# Nanobody mutations at the surface of a Brevundimonas monooxygenase

The nanobody covers a patch of helices and neighbouring strands on the antibiotic biosynthesis monooxygenase of Brevundimonas sp., where aromatic and aliphatic side chains lie among charged ones. All structures and binding changes described here are predictions from computation, not experimental observations.

Target sequence: MYGLITRLTANPGQREALTELLVGGLAYRPGCLSYIVALDPQTHDGLWVTEVWMDEAAHKASLAMPETKSFTTRGWPMIATMHDTVVTQPVGGLGLD

Starting nanobody: QVQLVESGGGVVQTGDSLMLSCTVSGHFAFGPAMGWFRQTPRKQREFVAAINYWGDSTIYGNSVKGRFTVSRDNAKNMVYLRMNSLKPEDTAVYFCAVLNSFSISGSSVENYNYWGQGTQVTVSS

Predicted structure:
Amino acid sequence: MYGLITRLTANPGQREALTELLVGGLAYRPGCLSYIVALDPQTHDGLWVTEVWMDEAAHKASLAMPETKSFTTRGWPMIATMHDTVVTQPVGGLGLD
Amino acid sequence: QVQLVESGGGVVQTGDSLMLSCTVSGHFAFGPAMGWFRQTPRKQREFVAAINYWGDSTIYGNSVKGRFTVSRDNAKNMVYLRMNSLKPEDTAVYFCAVLNSFSISGSSVENYNYWGQGTQVTVSS
């Protein structure tokens, strides 16, 4: 499994809209095993995206999908900062079996 | 994490063509947009070109429009700048960069969060 953890900062006033686009647009792609969007309770505009994929190839293929392109067009203007992405190697968990 | 390595620079004659390459390594949650900039010793970095991840949206600086072409090969993690009809004023260090969370319409240096070390292009008259 191939895991990604990304912290985002939304533009002021746009965190809720960005969250809706992420959950509604990107959570249902082939090879994605888990896609969790969480608000950062310590900041006004921060959020986290935690992803688990079958493998790195499935994730790379997802970047070319129409759903991903559609999100990027609408959601990209709402993102003030995309912080570094942390790569993980998920080994399992509730909901991943 | 993110590393960018430019290559393909050199010394050429006025009117020649040259292709620069940028190897992009790292892990990205979304497909990154990429840009090319250039710098002479006494000037700030000048925007040259940008391309989105899918290669279907590009923009060019006015001084290079019609002469330069940006392209990419995502299977190889490469971004290219083909430079045609080179002029002495194209002499500079050329940098590739990763666009942070803004659209490719951003031409300002502050819109890019990762940079390569640059490659020298010198155009003789």
């Amino acid at each position: 499994m191939y895991g990604l953890i990304t912290r985002l900062t939304a533009n002021p006033g746009q965190r809720e809209a960005l969250t809706e686009l992420l959950v509604g647009g990107l959570a249902y792609r082939p090879g994605c095993l888990s896609y969790i969007v969480a608000l950062d309770p310590q900041t006004h505009d921060g959020l986290w995206v935690t992803e688990v994929w079958m493998d790195e190839a499935a994730h790379k293929a997802s970047l070319a999908m129409p759903e991903t392109k559609s999100f990027t067009t609408r959601g990209w203007p709402m993102i003030a900062t995309m912080h570094d992405t942390v790569v993980t190697q998920p080994v399992g968990g509730l909901g991943l079996d | 994490q993110v590393q960018l390595v430019e290559s393909g620079g050199g010394v050429v004659q006025t009117g020649d063509s040259l292709m620069l390459s940028c190897t992009v390594s790292g892990h990205f949650a979304f497909g990154p947009a990429m840009g090319w900039f250039r710098q002479t010793p006494r000037k700030q970095r000048e925007f040259v070109a940008a391309i989105n991840y899918w290669g279907d949206s590009t923009i060019y600086g006015n001084s290079v429009k019609g002469r330069f072409t940006v392209s990419r090969d995502n299977a190889k993690n490469m971004v290219y700048l083909r430079m045609n009809s080179l002029k002495p004023e194209d002499t500079a260090v050329y940098f590739c960069a990763v666009l942070n969370s803004f659209s490719i319409s951003g031409s300002s240096v502050e819109n890019y969060n990762y940079w390569g070390q640059g490659t020298q292009v010198t155009v003789s008259s």

Numbering is sequential along each chain, without an antibody scheme. Every mutation is in the nanobody. Each round is built on and compared with the reference, the best design so far, and its mutations are kept only if it becomes the new reference.

## Round 1: Y53N and S101R

With Y53N and S101R, computed binding goes down. In the starting design, CDR2 Tyr53 rests on target Leu63, and CDR3 Ser101 hydrogen-bonds to the backbone of target Ile79. The variant cannot be placed reliably, leaving the cause unresolved.

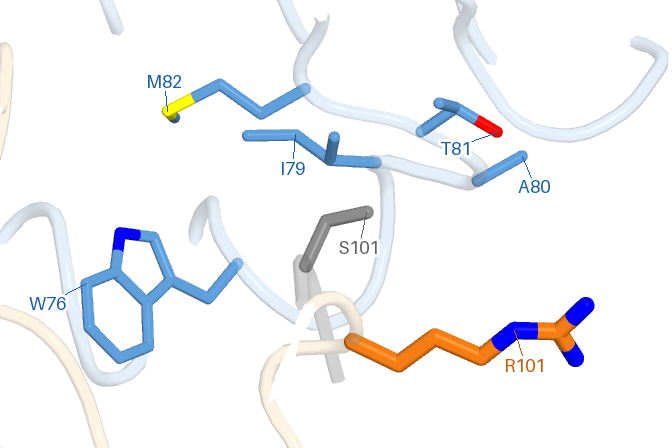
S101R near target Trp76, Ile79 and Met82, with the old side chain gray, the new one orange and target residues blue. Throughout, dashed lines are the polar contacts of just the one model drawn; the text goes by what most predictions agree on, which may be fewer bonds.

## Round 2: A29M and W54F

A29M and W54F come out ahead in the prediction and enter the reference. In CDR1, alanine reached only target Thr6, whereas Met29 also reaches Leu8 and Val49, plausibly filling nonpolar space. In CDR2, Phe54 gives up tryptophan's hydrogen bond to the target Leu63 backbone and its contacts with Thr68 and Thr72, lying against Ala64 and Lys69. Either mutation could supply the gain.

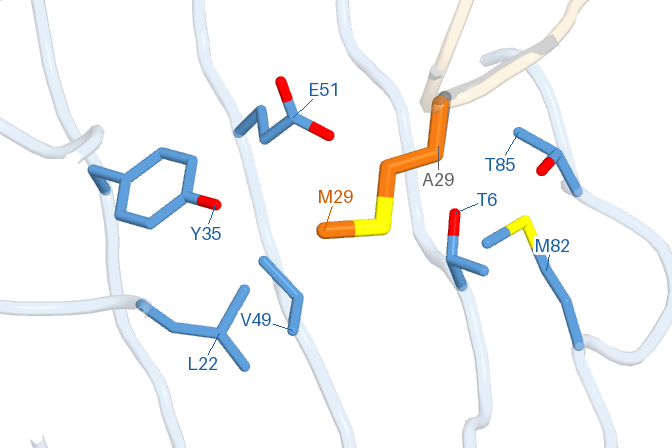
A29M among target Thr6, Val49 and Met82.

## Round 3: G31N and S101D

G31N with S101D is predicted to diminish binding sharply. CDR1 Asn31 only grazes target Leu63, as glycine did, and now Trp76. Position 101 shifts its glancing contact from target Trp76 to Ile79. Nanobody Met29 and Phe30 gain contacts, but framework Asn74 loses its hydrogen bond to target Lys60. An unpaired charge beside nonpolar residues may be costly.

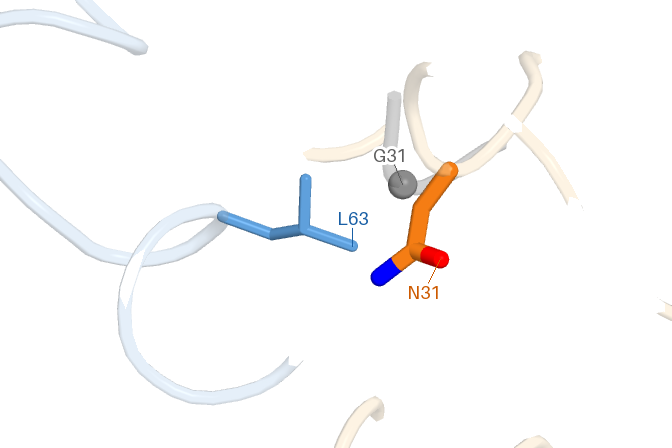
G31N beside target Leu63.

## Round 4: M29L and F102N

The M29L and F102N variant is inferior by the score. Leu29 retains methionine's contacts with target Thr6, Leu8 and Val49. In CDR3, Phe102 lay against target Thr72 and Trp76, while Asn102 meets Trp76 and Pro77. The amide finds no hydrogen bond, which may leave the loss of the ring uncompensated.

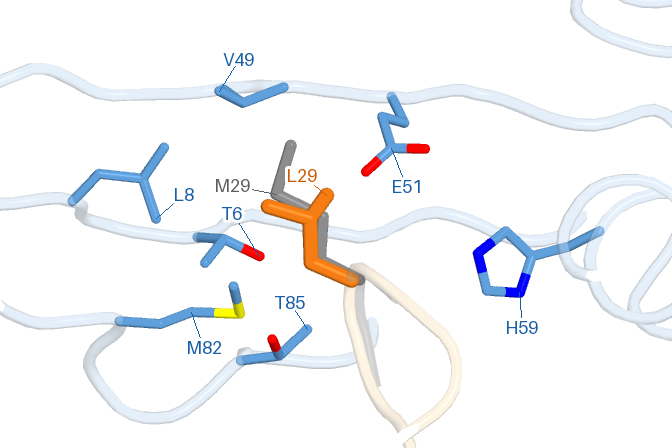
M29L near target Thr6, Leu8 and Val49.

## Round 5: Y53F and S103T

Y53F and S103T together are expected to hurt. Phe53 still rests on target Leu63, and CDR3 position 103 has no lasting target contact as either residue. Framework Asn74 and Asn77 both lose their hydrogen bonds to target Lys60, a possible cause that the local contacts do not explain.

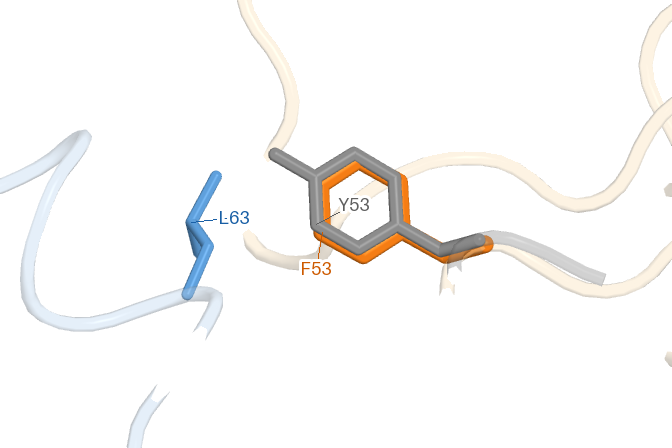
Y53F next to target Leu63.

## Round 6: F30G and Y53F

Computed binding falls steeply with F30G and Y53F, and no dependable pose emerges. CDR1 Phe30 had occupied a hydrophobic patch of target Leu26, Phe71, Trp76 and Met82. Glycine would leave it uncovered and loosen the loop, probably adding to any cost of Y53F above target Leu63.

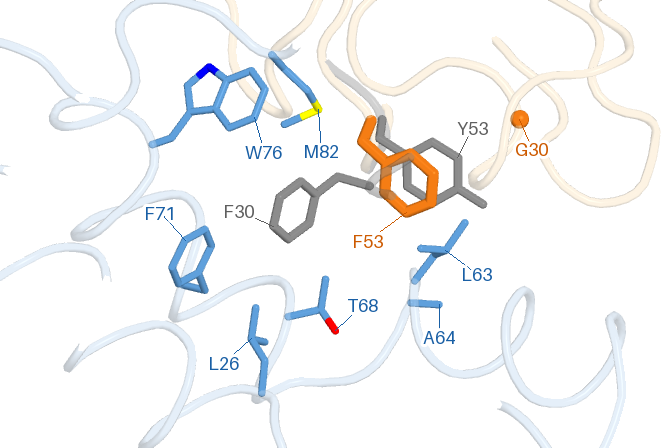
F30G and Y53F laid onto the earlier design's pose, near target Leu26, Leu63, Phe71 and Trp76.

## Round 7: A33E and G106V

A33E with G106V is predicted to boost binding, and both join the reference. CDR1 Ala33 had no steady contact, but Glu33 lies against target Trp76 and hydrogen-bonds to it, presumably through the indole NH. CDR3 Val106, like glycine, stays clear of the target, though it might restrict the loop. Nanobody Ser101 gains a hydrogen bond to the target Ala80 backbone.

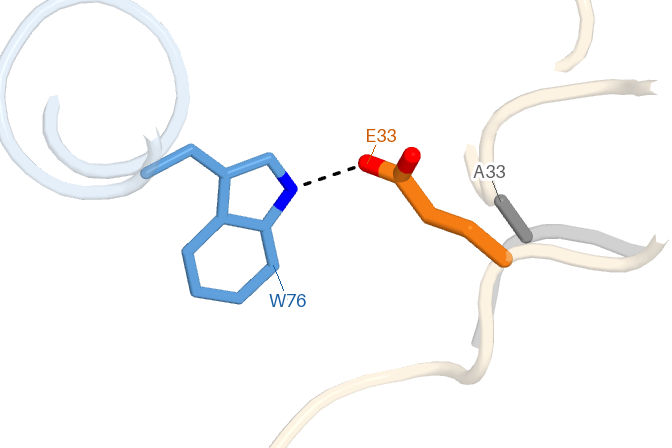
A33E beside target Trp76.

## Round 8: N100T and F102Y

N100T and F102Y leave computed binding essentially unchanged, and the reference stands. CDR3 Thr100 preserves asparagine's backbone-to-backbone hydrogen bond with target Met82, which needs no particular side-chain group. Tyr102 covers target Trp76, Ile79 and Met82, just as phenylalanine does in the reference.

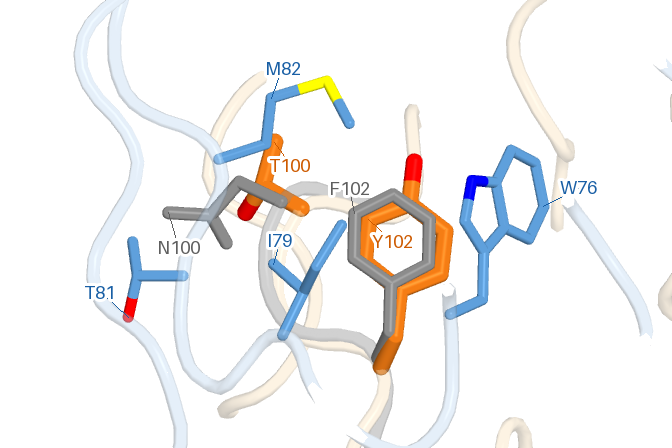
F102Y and N100T near target Trp76, Ile79 and Met82.

## Round 9: D56S and F102V

The pair D56S and F102V comes out behind in the prediction. Serine removes the salt bridge from CDR2 Asp56 to target Lys69. Val102 keeps target Trp76 but loses the ring's reach to Ile79 and Met82. Either loss could account for the decline.

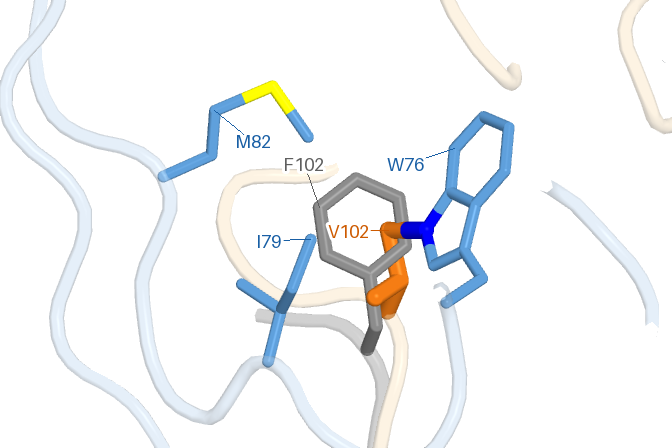
F102V near target Trp76, Ile79 and Met82.

## Round 10: F30L and F102S

F30L with F102S is superior by the score and becomes the reference. Leu30 keeps target Phe71 and Met82 while releasing Leu26 and Trp76. Ser102 trades the ring's contacts with target Trp76, Ile79 and Met82 for a fit against Trp76 and Pro77, hydrogen-bonding to their backbones and that of Ile79. Its own backbone also pairs with Ile79.

Nanobody Leu99 now meets target Trp76, and Phe54 reaches Thr72. A small hydroxyl seems to suit this exposed backbone, although neither mutation is isolated.

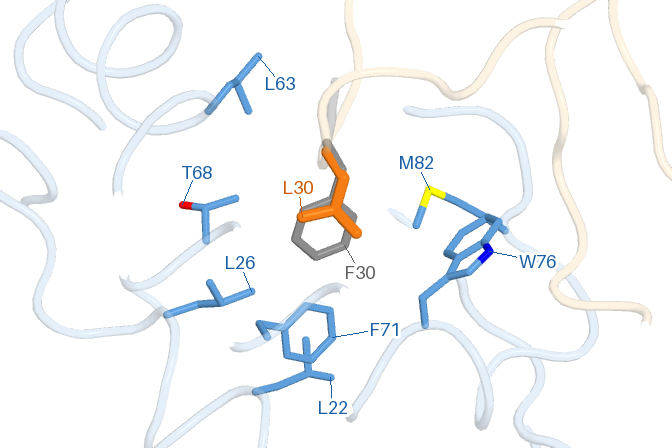
F30L among target Leu26, Phe71, Trp76 and Met82.

## Round 11: M29L and S102E

M29L and S102E lower computed binding. Leu29 retains target Thr6 and Val49 and adds Met82. Glu102 still touches target Trp76 but forfeits serine's hydrogen bonds, plausibly because a carboxylate cannot donate to backbone carbonyls.

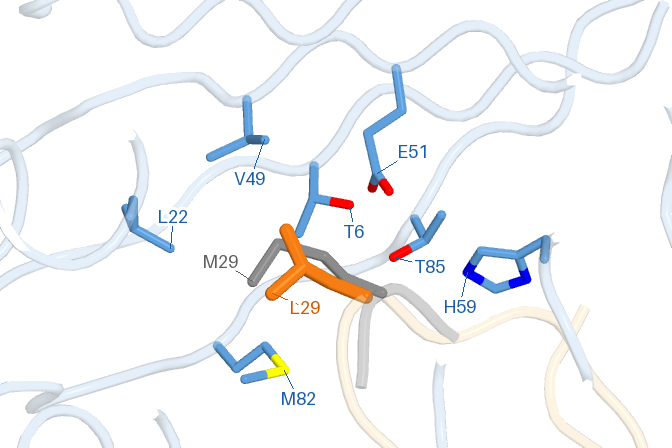
M29L near target Thr6, Val49 and Met82.

## Round 12: L30F and N100S

Combining L30F with N100S is expected to hurt. Phe30 touches target Phe71 and Met82, as leucine did, and Ser100 keeps the backbone bond to Met82. Nanobody Met29 regains target Leu8, while Phe54 loses Thr72. These small shifts offer no clear explanation.

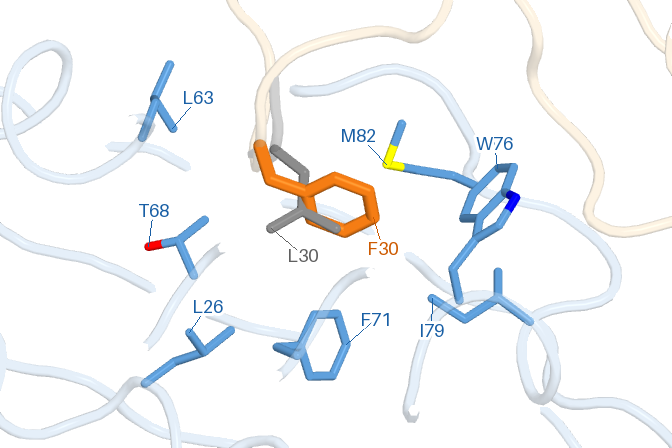
L30F near target Phe71, Trp76 and Met82.

## Round 13: L99I and S101A

Prediction puts L99I and S101A behind the reference. CDR3 Ile99 loses leucine's contact with target Trp76, and Ala101 merely brushes the surface, lacking the hydroxyl that bonded to Ala80. Nanobody Ser102 also loses its Trp76 packing and its bond to Pro77. Added contacts from nanobody Met29 and Leu30 apparently do not compensate.

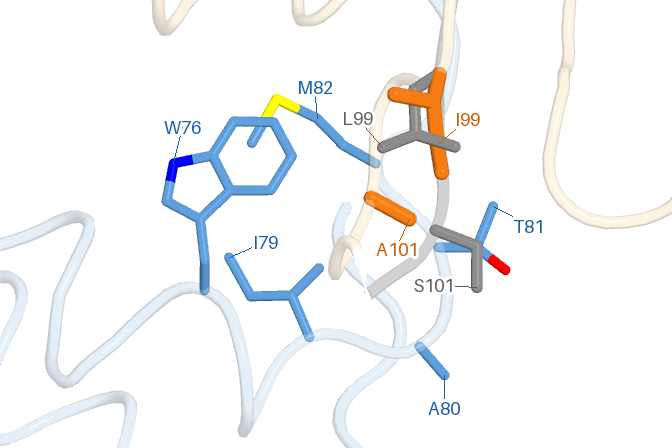
S101A and L99I near target Trp76, Ile79, Ala80 and Met82.

## Round 14: S101E and Y114F

The S101E and Y114F variant is markedly inferior by the score. Glu101 exchanges the bond to target Ala80 for contact with nonpolar Trp76, Ile79 and Met82, poor company for a charge. CDR3 Phe114 touches target Asp84 but lacks tyrosine's hydrogen bond to it. Nanobody Phe54, Leu99 and Ser102 also lose contacts, despite gains at Met29 and Leu30.

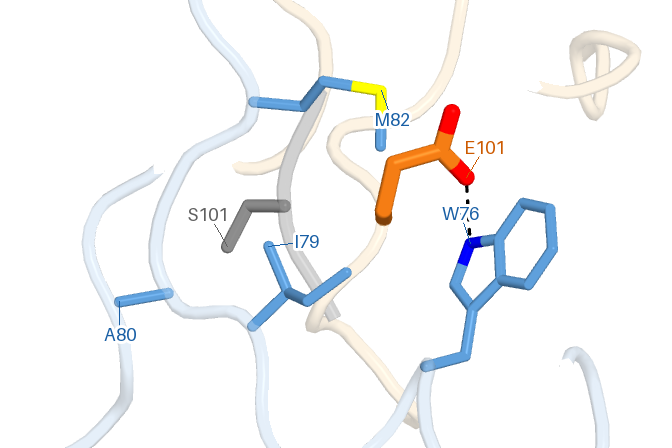
S101E among target Trp76, Ile79, Ala80 and Met82.

## Round 15: H27K and S102Y

H27K and S102Y are predicted to diminish binding. CDR1 Lys27 keeps target Val87 and forms a salt bridge with Glu56, but abandons histidine's packing and hydrogen bond with Tyr2. Tyr102 retains only target Trp76, probably being too large for serine's backbone bonds. The framework bonds to target Lys60 also disappear.

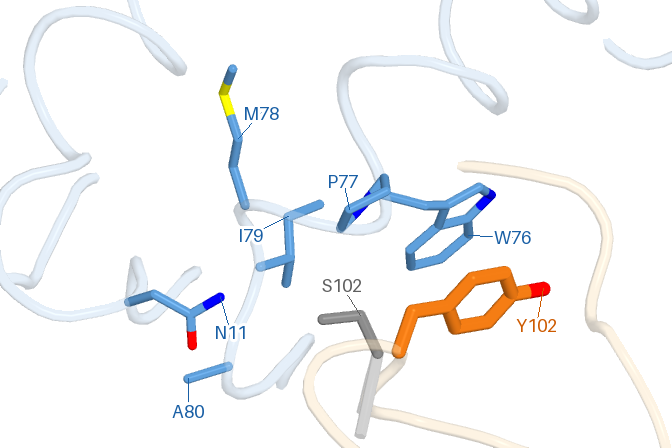
S102Y near target Trp76, Pro77 and Ile79.

## Round 16: L30P and S101R

With L30P and S101R, computed binding drops heavily and the pose is uncertain. Proline may distort CDR1 where leucine met target Phe71 and Met82, and arginine may crowd the site where serine bonded to Ala80.

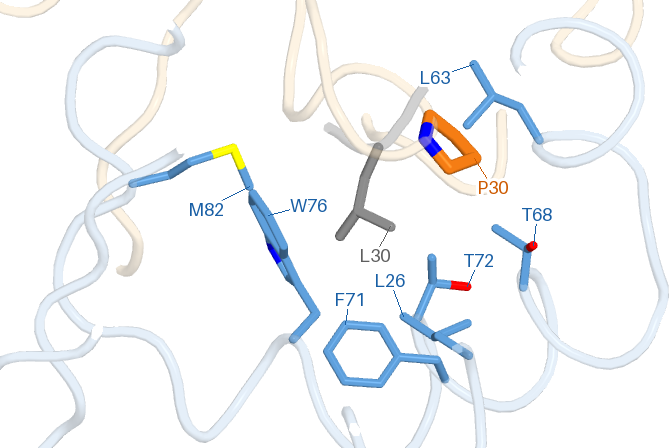
L30P near target Phe71, Trp76 and Met82.

## Round 17: L30Y and Y114L

L30Y with Y114L comes out far behind in the prediction, without a trustworthy placement. Tyr30 would bring a hydroxyl into the hydrophobic patch at target Phe71 and Met82, while Leu114 cannot reproduce the hydrogen bond to target Asp84. Both could contribute.

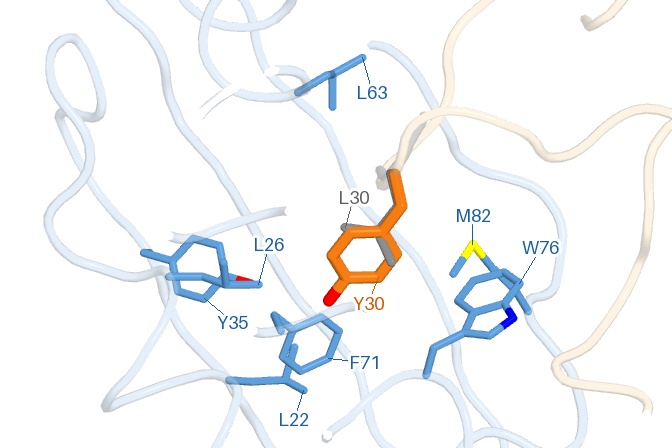
L30Y among target Leu26, Phe71 and Met82.

## Round 18: F54L and S101I

F54L and S101I are expected to hurt considerably. Leu54 keeps target Lys69 and swaps Thr72 for Ala64. Ile101 replaces the bond to target Ala80 with packing on Trp76, Ile79 and Met82. Nanobody Leu99 and Ser102 lose interactions with Trp76, and Asn100 loses its bond to Met82, suggesting that bulk at 101 displaces CDR3.

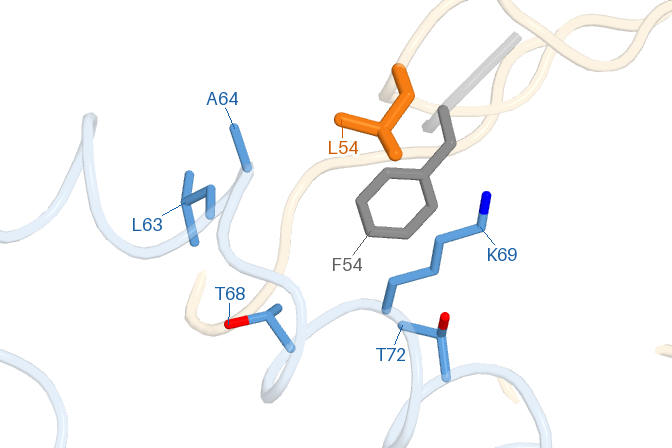
F54L near target Ala64, Lys69 and Thr72.

## Round 19: M29Y and D56W

The M29Y and D56W variant is far inferior by the score and has no reliable pose. A rigid tyrosine may not fit where methionine met target Thr6 and Val49, and tryptophan cannot form the salt bridge with target Lys69.

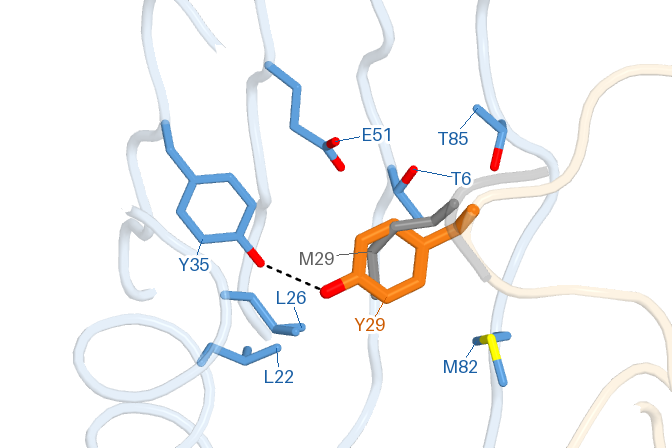
M29Y near target Thr6, Glu51 and Met82.

## The best design and what the predictions favor

The round 10 reference is the best overall, carrying A29M, F30L, A33E, W54F, F102S and G106V. Its predicted binding is far better than that of the start, and its interface is modelled with confidence.

Final nanobody: QVQLVESGGGVVQTGDSLMLSCTVSGHFMLGPEMGWFRQTPRKQREFVAAINYFGDSTIYGNSVKGRFTVSRDNAKNMVYLRMNSLKPEDTAVYFCAVLNSSSISVSSVENYNYWGQGTQVTVSS

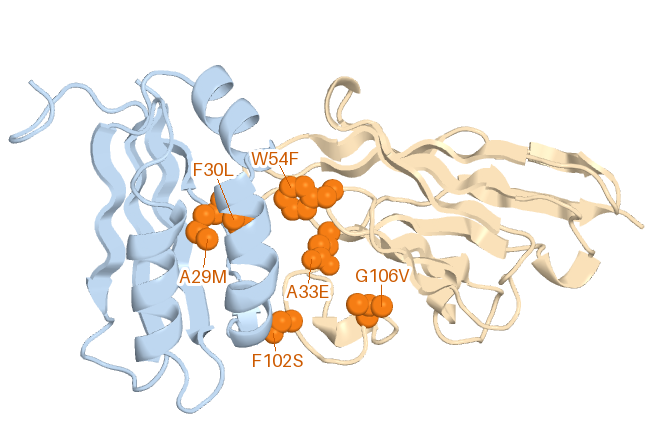
The final complex, with the target pale blue, the nanobody pale orange and side chains that differ from the start as orange spheres.

Because mutations came in pairs, individual preferences remain inferences. In CDR1, the predictions favor flexible, nonpolar Met29 against target Thr6 and Val49, and hydrophobic Leu30 against target Phe71 and Met82. Glu33 and Val106 arrived with a gain, but neither is among the final contacts. In CDR2, aromatic Tyr53 and Phe54 cover target Leu63, Lys69 and Thr72, with acidic Asp56 pairing with Lys69.

In CDR3, the predictions favor small hydroxyl side chains at 101 and 102, which bond to the target backbone between Trp76 and Ala80. Nanobody Leu99 covers target Trp76, and the backbone of Asn100 pairs with target Met82. Polar links worth preserving run from nanobody His27 to target Tyr2, Tyr114 to target Asp84, and framework Asn74 and Asn77 to target Lys60.

The predictions argue against charge or bulk at 101, glycine, proline or tyrosine at 30, tyrosine at 29, and removing the acid at 56 or the hydroxyl at 114. Extra nonpolar contact is not expected to help when it costs the CDR3 hydrogen bonds to the target backbone.